# Fitting a nanobody to a SnoaL-like protein

An oily protein surface poses a problem of shape: a binder has to cover the exposed carbon without crowding it or stranding polar groups away from water. This site, on a SnoaL-like domain-containing protein from Rhodococcus, mixed aromatic and aliphatic side chains with a few charged ones.

Target sequence: MIGTHSITETSLGGDTERFLAFVSPEVVVEEPEFLSYGGKYQGFAGFQELFATLASKFDLAGMTVDRLVVDGDYVCAFGRVPILGGDDLVSFAERSIFENGKVTNFRVYLYDTGDLGVGRDPERLVL

Starting nanobody: QVQLVESGGGSAQPGGSLRLSCAVSGSIDNILAMGWFRQAPGKQRELVARIVRAGNSPNYADSVKGRFTISRDNGWNTVYLQSNSLKPEDSAVYYCNVVEVVLSIFILEDYWGQGTQVTVSS

Computed backbone of the complex, before any changes:
């Protein structure tokens, strides 16, 4: 299952068993605070909310994972995803922490933001 | 092209053992987990054992705990199922499974073998 499927469709339709196999119901998903949708998302409901937002901003079918690095309980996926409505690719890293074979903590890091818009406080990014 | 090549199936008597092997042919660079499923006639395919690369964490169906052991080589190119103390209820087609991270840890792809028959006489 890849691409444009919503988490609701994935969780309830074809991929519920697989999703539950690898994701803790207590999962915390973190997006960079400087994004308009940044912050923490708790559990399956939080993840569902986040995924709907991501699908509205990114061409998820065009996402690729370039490299997966595993060290102990840490899994880092490095990839790129196109922004909807433009030419920009966003480079990202996703760091997952596993406990007993399931992701409990997931954090996104961005190398560049393209036109994602820095939503909360742009002055905090003054370098 | 990716292929999963299973071996080691066959017939056994109750109490016997079989060792299943599954070799990954081709390139799967972002493996998250390897495992074994089985399907008996008239039943749904069910997980038998899975080992997750993160933490090297095995997980087993309750019906096989203590009797079956999943393992893999250091390179994650081959997954094994040591199936001991076999019972007639273990008779099924066994499928090798590899899970790849495609777009994120939450967007995964399954690869499946063709299946190998395990038959335990009653």
């Amino acid at each position: 299952m890849i691409g444009t499927h919503s988490i609701t469709e994935t969780s309830l339709g074809g991929d519920t068993e697989r999703f539950l196999a690898f994701v803790s119901p207590e999962v915390v998903v973190e997006e960079p605070e400087f994004l308009s949708y940044g912050g923490k998302y708790q559990g399956f409901a939080g993840f569902q909310e986040l995924f709907a937002t991501l699908a509205s901003k990114f061409d998820l079918a065009g996402m690729t994972v370039d490299r997966l690095v595993v060290d102990g309980d840490y899994v880092c996926a490095f990839g790129r995803v196109p922004i909807l409505g433009g030419d920009d690719l966003v480079s990202f890293a996703e760091r997952s922490i596993f406990e007993n074979g399931k992701v409990t903590n997931f954090r996104v890091y961005l190398y560049d933001t393209g036109d994602l818009g820095v939503g909360r406080d742009p002055e905090r990014l003054v370098l | 092209q990716v292929q999963l090549v299973e071996s080691g199936g066959g017939s056994a008597q109750p109490g016997g053992s079989l060792r299943l092997s599954c070799a990954v042919s081709g390139s799967i660079d972002n493996i998250l987990a390897m495992g074994w499923f089985r399907q008996a006639p008239g039943k749904q395919r069910e997980l038998v054992a899975r080992i997750v690369r993160a933490g090297n964490s095995p997980n087993y169906a309750d019906s096989v705990k203590g009797r079956f052991t999943i393992s893999r080589d250091n390179g994650w190119n081959t997954v094994y199922l040591q199936s001991n103390s076999l019972k007639p209820e273990d008779s099924a087609v066994y499928y090798c499974n590899v899970v790849e991270v495609v777009l994120s840890i939450f967007i995964l792809e399954d690869y499946w073998g063709q299946g190998t028959q395990v038959t335990v006489s009653s």

All structures and binding changes here were predicted by computer, and none was measured. Residues are numbered sequentially along each chain, not by an antibody scheme. Every mutation was in the nanobody, and each mutant was built from and compared with the best design so far, called the reference.

Mutant 1. Val99Ile and Leu108Val altered CDR3, where both original residues touched the target's Phe22 and Leu108 also met Arg18. Predicted affinity fell. Ile99 reached both target residues, but Val108 kept no lasting contact. The shorter side chain may have given up more of this helix than isoleucine recovered.

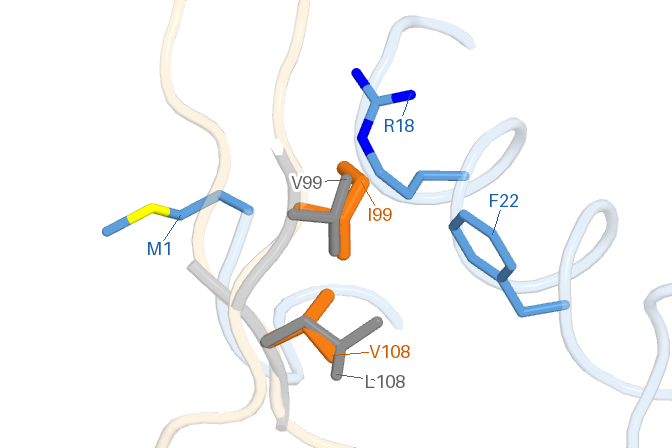
Leu108Val and Val99Ile near target Arg18 and Phe22, with old side chains gray, new ones orange and target residues blue. Throughout, dashed lines are the polar contacts of just the one model drawn; the description keeps to bonds found in a majority of the models.

Mutant 2. Ala54Met changed a CDR2 residue resting against target Phe98, while Phe106Arg replaced a CDR3 ring among target Phe19, Val23, Phe47 and Phe106. The calculation disfavored the pair. Met54 added target Val70 and Val75, and Arg106 formed salt bridges with Glu31 and Glu94. However, the nanobody shifted, and its Asn30 lost a hydrogen bond to target Leu68. The new ion pairs probably did not repay the disturbed hydrophobic fit.

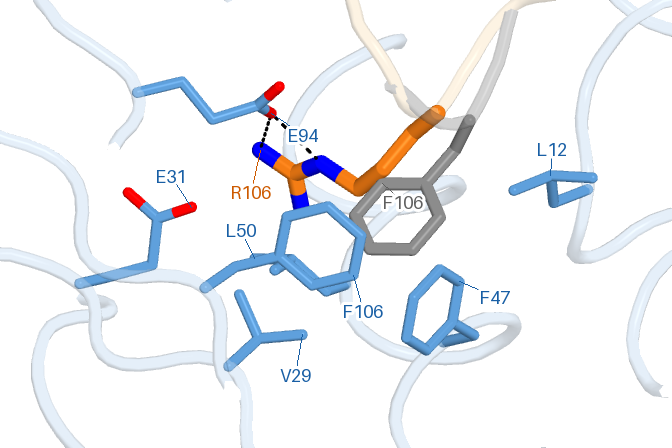
Phe106Arg with target Glu31, Phe47, Glu94 and Phe106.

Mutant 3. Ser57Val in CDR2 came with Ile107Gly in CDR3. The serine had only grazed target Asn100 and Gly101, and the isoleucine had brushed Phe51. Predicted affinity rose, and this became the reference. Val57 settled against Asn100 and Gly101, while Gly107 made no persistent contact. Better coverage of that target loop, a more flexible CDR3, or both could have helped.

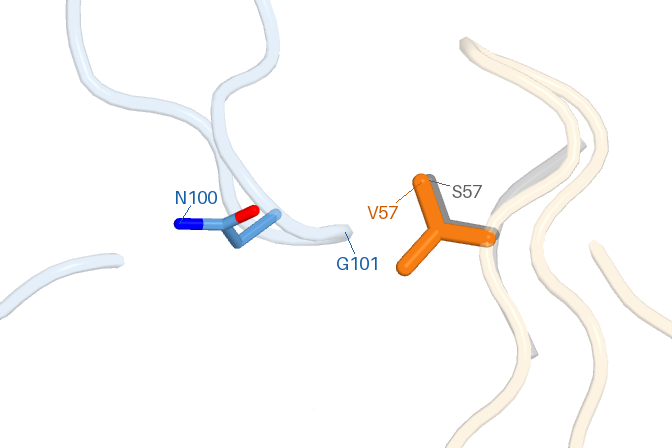
Ser57Val beside target Asn100 and Gly101.

Mutant 4. Arg53Tyr replaced a CDR2 side chain lying against target Val70, and Asp110Ser removed the CDR3 carboxylate paired with target Arg18. The calculation strongly disfavored this mutant. It could not be placed reliably on the target, so its contacts were unknown. Losing the salt bridge was a plausible cause, though the tyrosine could also have contributed.

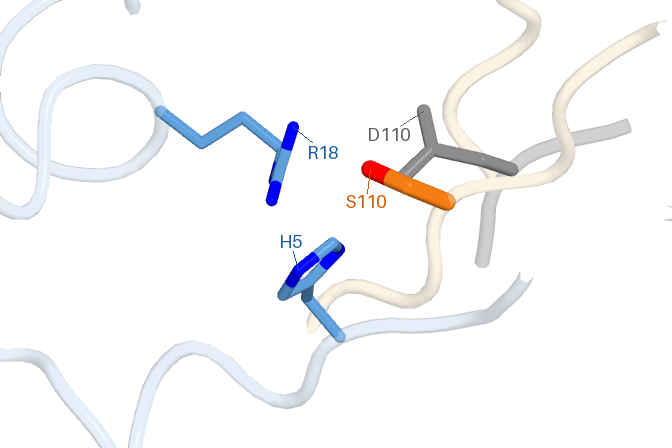
Asp110Ser with target His5 and Arg18.

Mutant 5. Leu103Gly and Phe106Leu trimmed CDR3. Leu103 had touched target Met63, and the phenylalanine had sat among target Phe19, Val23, Phe47 and Phe106. The combination was computed to be favorable and was carried forward. Gly103 made only faint contact, while Leu106 met target Phe22, Val103 and Phe106. The nanobody's Ser104 now touched Met63 and Phe92, and a hydrogen bond to the target's Val65 backbone came from Asn30 instead of Val102. Less bulk apparently let the loop reseat.

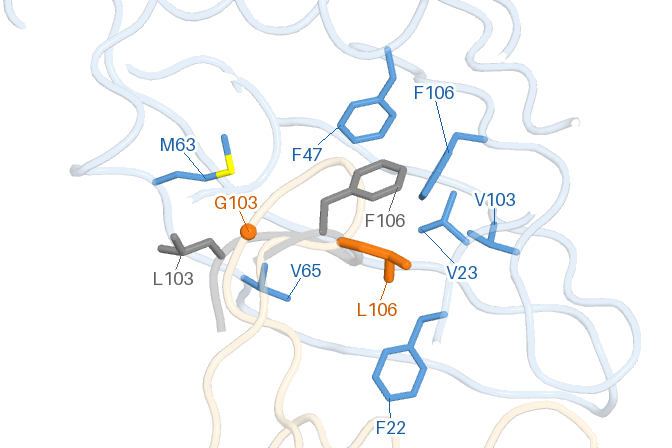
Phe106Leu and Leu103Gly with target Phe22, Met63, Val65, Val103 and Phe106.

Mutant 6. Gly55Tyr and Gly103Tyr put rings in CDR2 and CDR3. Gly55 had shared a backbone hydrogen bond with target Gly72, and Gly103 had skimmed Met63 and Val65. Predicted affinity fell sharply. Tyr55 hydrogen-bonded to target Asn100 and Tyr103 touched Met63, but the nanobody moved, losing the Gly72 bond and Val57's hold on Asn100 and Gly101. At least one position probably lacked room for a ring.

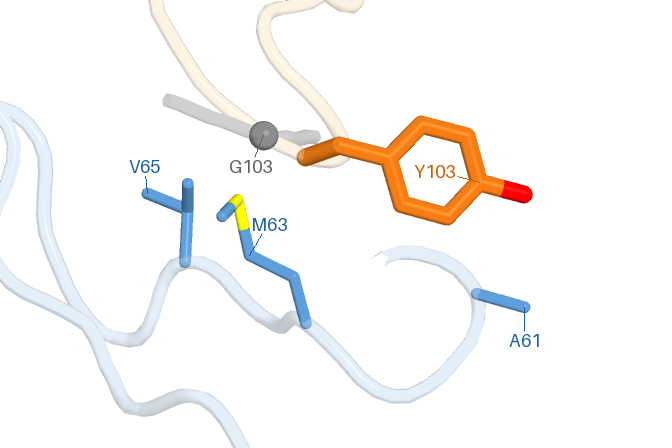
Gly103Tyr near target Ala61, Met63 and Val65.

Mutant 7. Val99Phe enlarged a contact with target Phe22. Its CDR3 companion, Ser104His, replaced a residue that touched target Met63 and Phe92 and hydrogen-bonded to Glu94. The pair was disfavored by the calculation. Phe99 added Arg18, while His104 kept the Glu94 bond but traded its other neighbors for target Phe47 and Phe106. Serine may have fitted this recess better, although both enlargements of Val99 had now appeared in losing mutants.

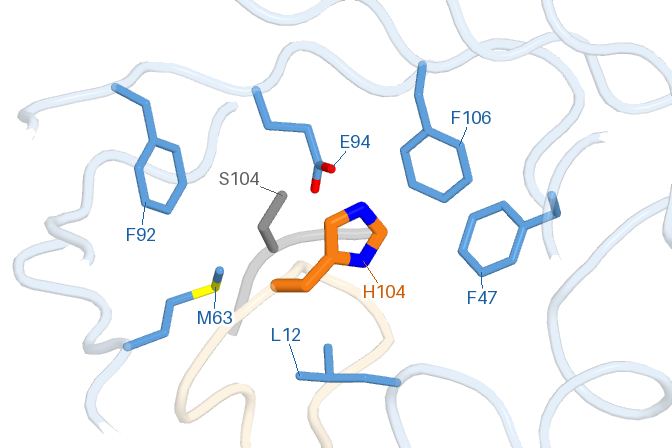
Ser104His with target Phe47, Met63, Phe92, Glu94 and Phe106.

Mutant 8. Asn30Asp charged a CDR1 residue that hydrogen-bonded to the backbone of target Val65 and Leu68. Leu106Tyr replaced the leucine touching target Phe22, Val103 and Phe106. The result was computed to be very unfavorable. Asp30 kept only the Leu68 bond, Tyr106 moved to target Phe47 and Phe51, and in the shifted complex the nanobody's Ser104 lost its bond to Glu94. Aspartate's lack of a side-chain donor and tyrosine's bulk were both plausible causes.

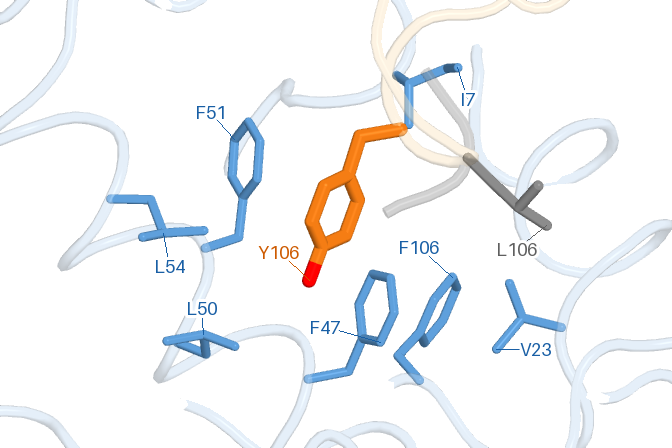
Leu106Tyr with target Val23, Phe47, Phe51 and Phe106.

Mutant 9. Leu32Phe changed a CDR1 contact with target Phe22 and Phe98. Ile105Leu reshaped a CDR3 side chain among target Val29, Phe47, Leu50 and Phe106. The calculation favored this mutant, making it the reference. Phe32 kept the same partners, while Leu105 added Phe51 and retained a backbone hydrogen bond to Glu94. The nanobody's Ala33 and Val99 lost Phe22, and Val52 lost Phe98. The new ring may have covered those aromatics better, or leucine's branching may have suited the pocket.

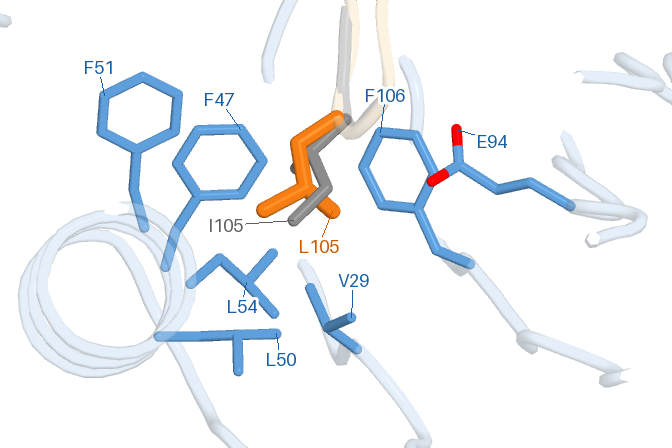
Ile105Leu among target Val29, Phe47, Leu50, Phe51 and Phe106.

Mutant 10. Asn30Trp replaced the amide bonded to the target backbone at Val65 and Leu68, and Asp110Met removed the charge paired with target Arg18. Predicted affinity dropped steeply. Trp30 spread along the strand from Val65 to Leu68 but kept only the Val65 bond. Met110 touched Arg18 without any salt bridge. Broader nonpolar contact seemed a poor exchange for well-matched polar interactions.

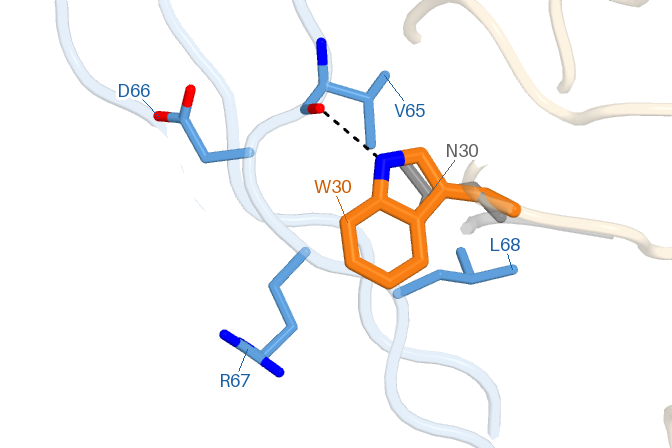
Asn30Trp along target Val65, Asp66, Arg67 and Leu68.

Mutant 11. Leu105Lys put a charge where leucine had touched target Val29, Phe47, Leu50, Phe51 and Phe106, while Leu108Ile altered a contact with Phe22. The calculation weighed heavily against them. Lys105 formed salt bridges with target Glu31 and Glu94 but lost Val29 and Phe51. Ile108 kept Phe22 and added Arg18. Stripping water from a charge in so oily a pocket probably cost more than the salt bridges returned.

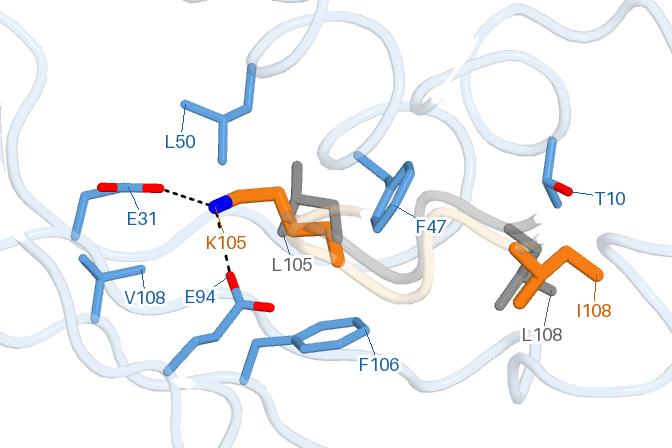
Leu105Lys and Leu108Ile, with target Glu31, Phe47, Leu50 and Glu94.

Mutant 12. Ala54Met again extended the residue beside target Phe98, this time with Leu105Tyr in the pocket around target Phe47 and Leu50. The pair was computed to be highly unfavorable. Met54 reached Val70 and Val75, and Tyr105 hydrogen-bonded to Glu31 and added Leu54 while losing Phe51. The nanobody's Asn30 also let go of target Val65 and Arg67. Extra bulk at either position may have strained the wider interface.

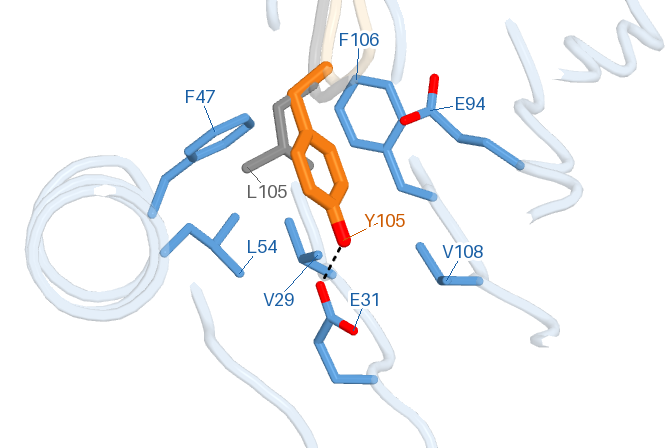
Leu105Tyr with target Val29, Glu31, Phe47, Leu54 and Glu94.

Mutant 13. Ile31Phe enlarged a CDR1 residue in slight contact with target Leu68, and Ala54Leu enlarged the one against Phe98. Predicted affinity fell greatly. No trustworthy bound arrangement emerged, so contacts could not explain the result. Crowding at position 54 would agree with the methionine mutants, but Phe31 could not be ruled out.

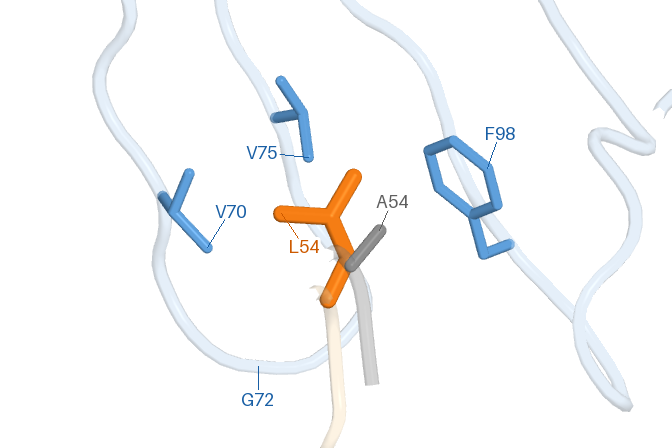
Ala54Leu near target Val70, Gly72, Val75 and Phe98.

Mutant 14. Arg50Leu and Ala54Thr changed CDR2 residues that touched target Phe22 and Phe98, respectively. This mutant was strongly disfavored by the calculation. The new residues kept those partners, and Thr54 added Val75. Nearby, however, the nanobody's Gly55 lost its bond to target Gly72, Val52 lost Gly101 and Val57 lost Asn100. Even threonine may have been too bulky here, although losing the arginine could also have unsettled the loop.

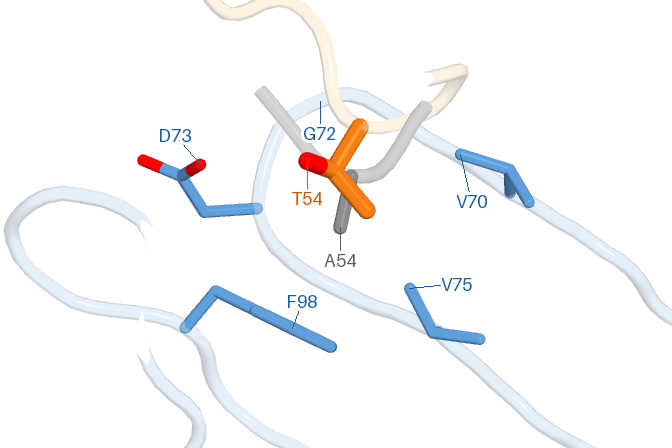
Ala54Thr near target Val70, Gly72, Val75 and Phe98.

Mutant 15. Gly55Ala added a methyl to the residue bonded to target Gly72, and Asp110Met again replaced the partner of target Arg18. Predicted affinity declined sharply. The nanobody shifted and both interactions disappeared, leaving Ala55 and Met110 with only glancing contacts. Its Val57 also left target Asn100 and Gly101. The CDR2 turn may have needed glycine's backbone freedom, and every mutant lacking Asp110 had fared much worse than its reference.

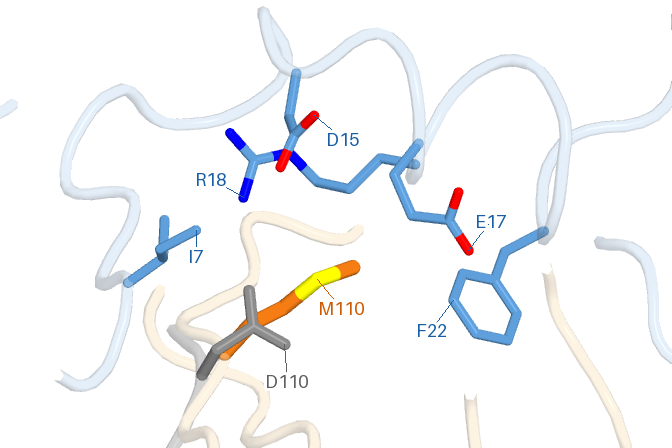
Asp110Met with target Ile7, Arg18 and Phe22.

The best design was mutant 9, which carried Leu32Phe, Ser57Val, Leu103Gly, Ile105Leu, Phe106Leu and Ile107Gly. The calculation favored it by a wide margin over the starting nanobody and modelled its interface with confidence.

Final nanobody: QVQLVESGGGSAQPGGSLRLSCAVSGSIDNIFAMGWFRQAPGKQRELVARIVRAGNVPNYADSVKGRFTISRDNGWNTVYLQSNSLKPEDSAVYYCNVVEVVGSLLGLEDYWGQGTQVTVSS

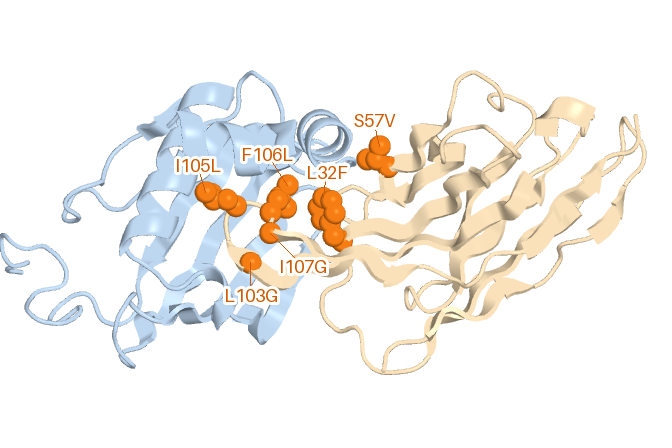
The final complex, with the target pale blue, the nanobody pale orange and side chains that differ from the start as orange spheres.

Because mutations came in pairs, no single residue's contribution was isolated. Overall, the predictions favored a compact, nonpolar CDR3 tip, with leucine at 105 in the target's pocket around Phe47 and leucine at 106 against Phe22, Val103 and Phe106. They favored serine at 104, bonded to target Glu94, and flexible glycines at 103 and 107. Outside the tip, the preferred design covered target Phe22 and Phe98 with Phe32, supported at Phe22 by Arg50, Val52 and Leu108, and set Val57 against target Asn100 and Gly101.

The predictions also favored keeping the polar anchors: Asn30 on the target's Val65 and Leu68 backbone, Gly55 on Gly72, and Asp110 opposite Arg18. They argued against enlarging Ala54 or Gly55, and against positive charges or tyrosine at 105 and 106, even where these reached the target's glutamates.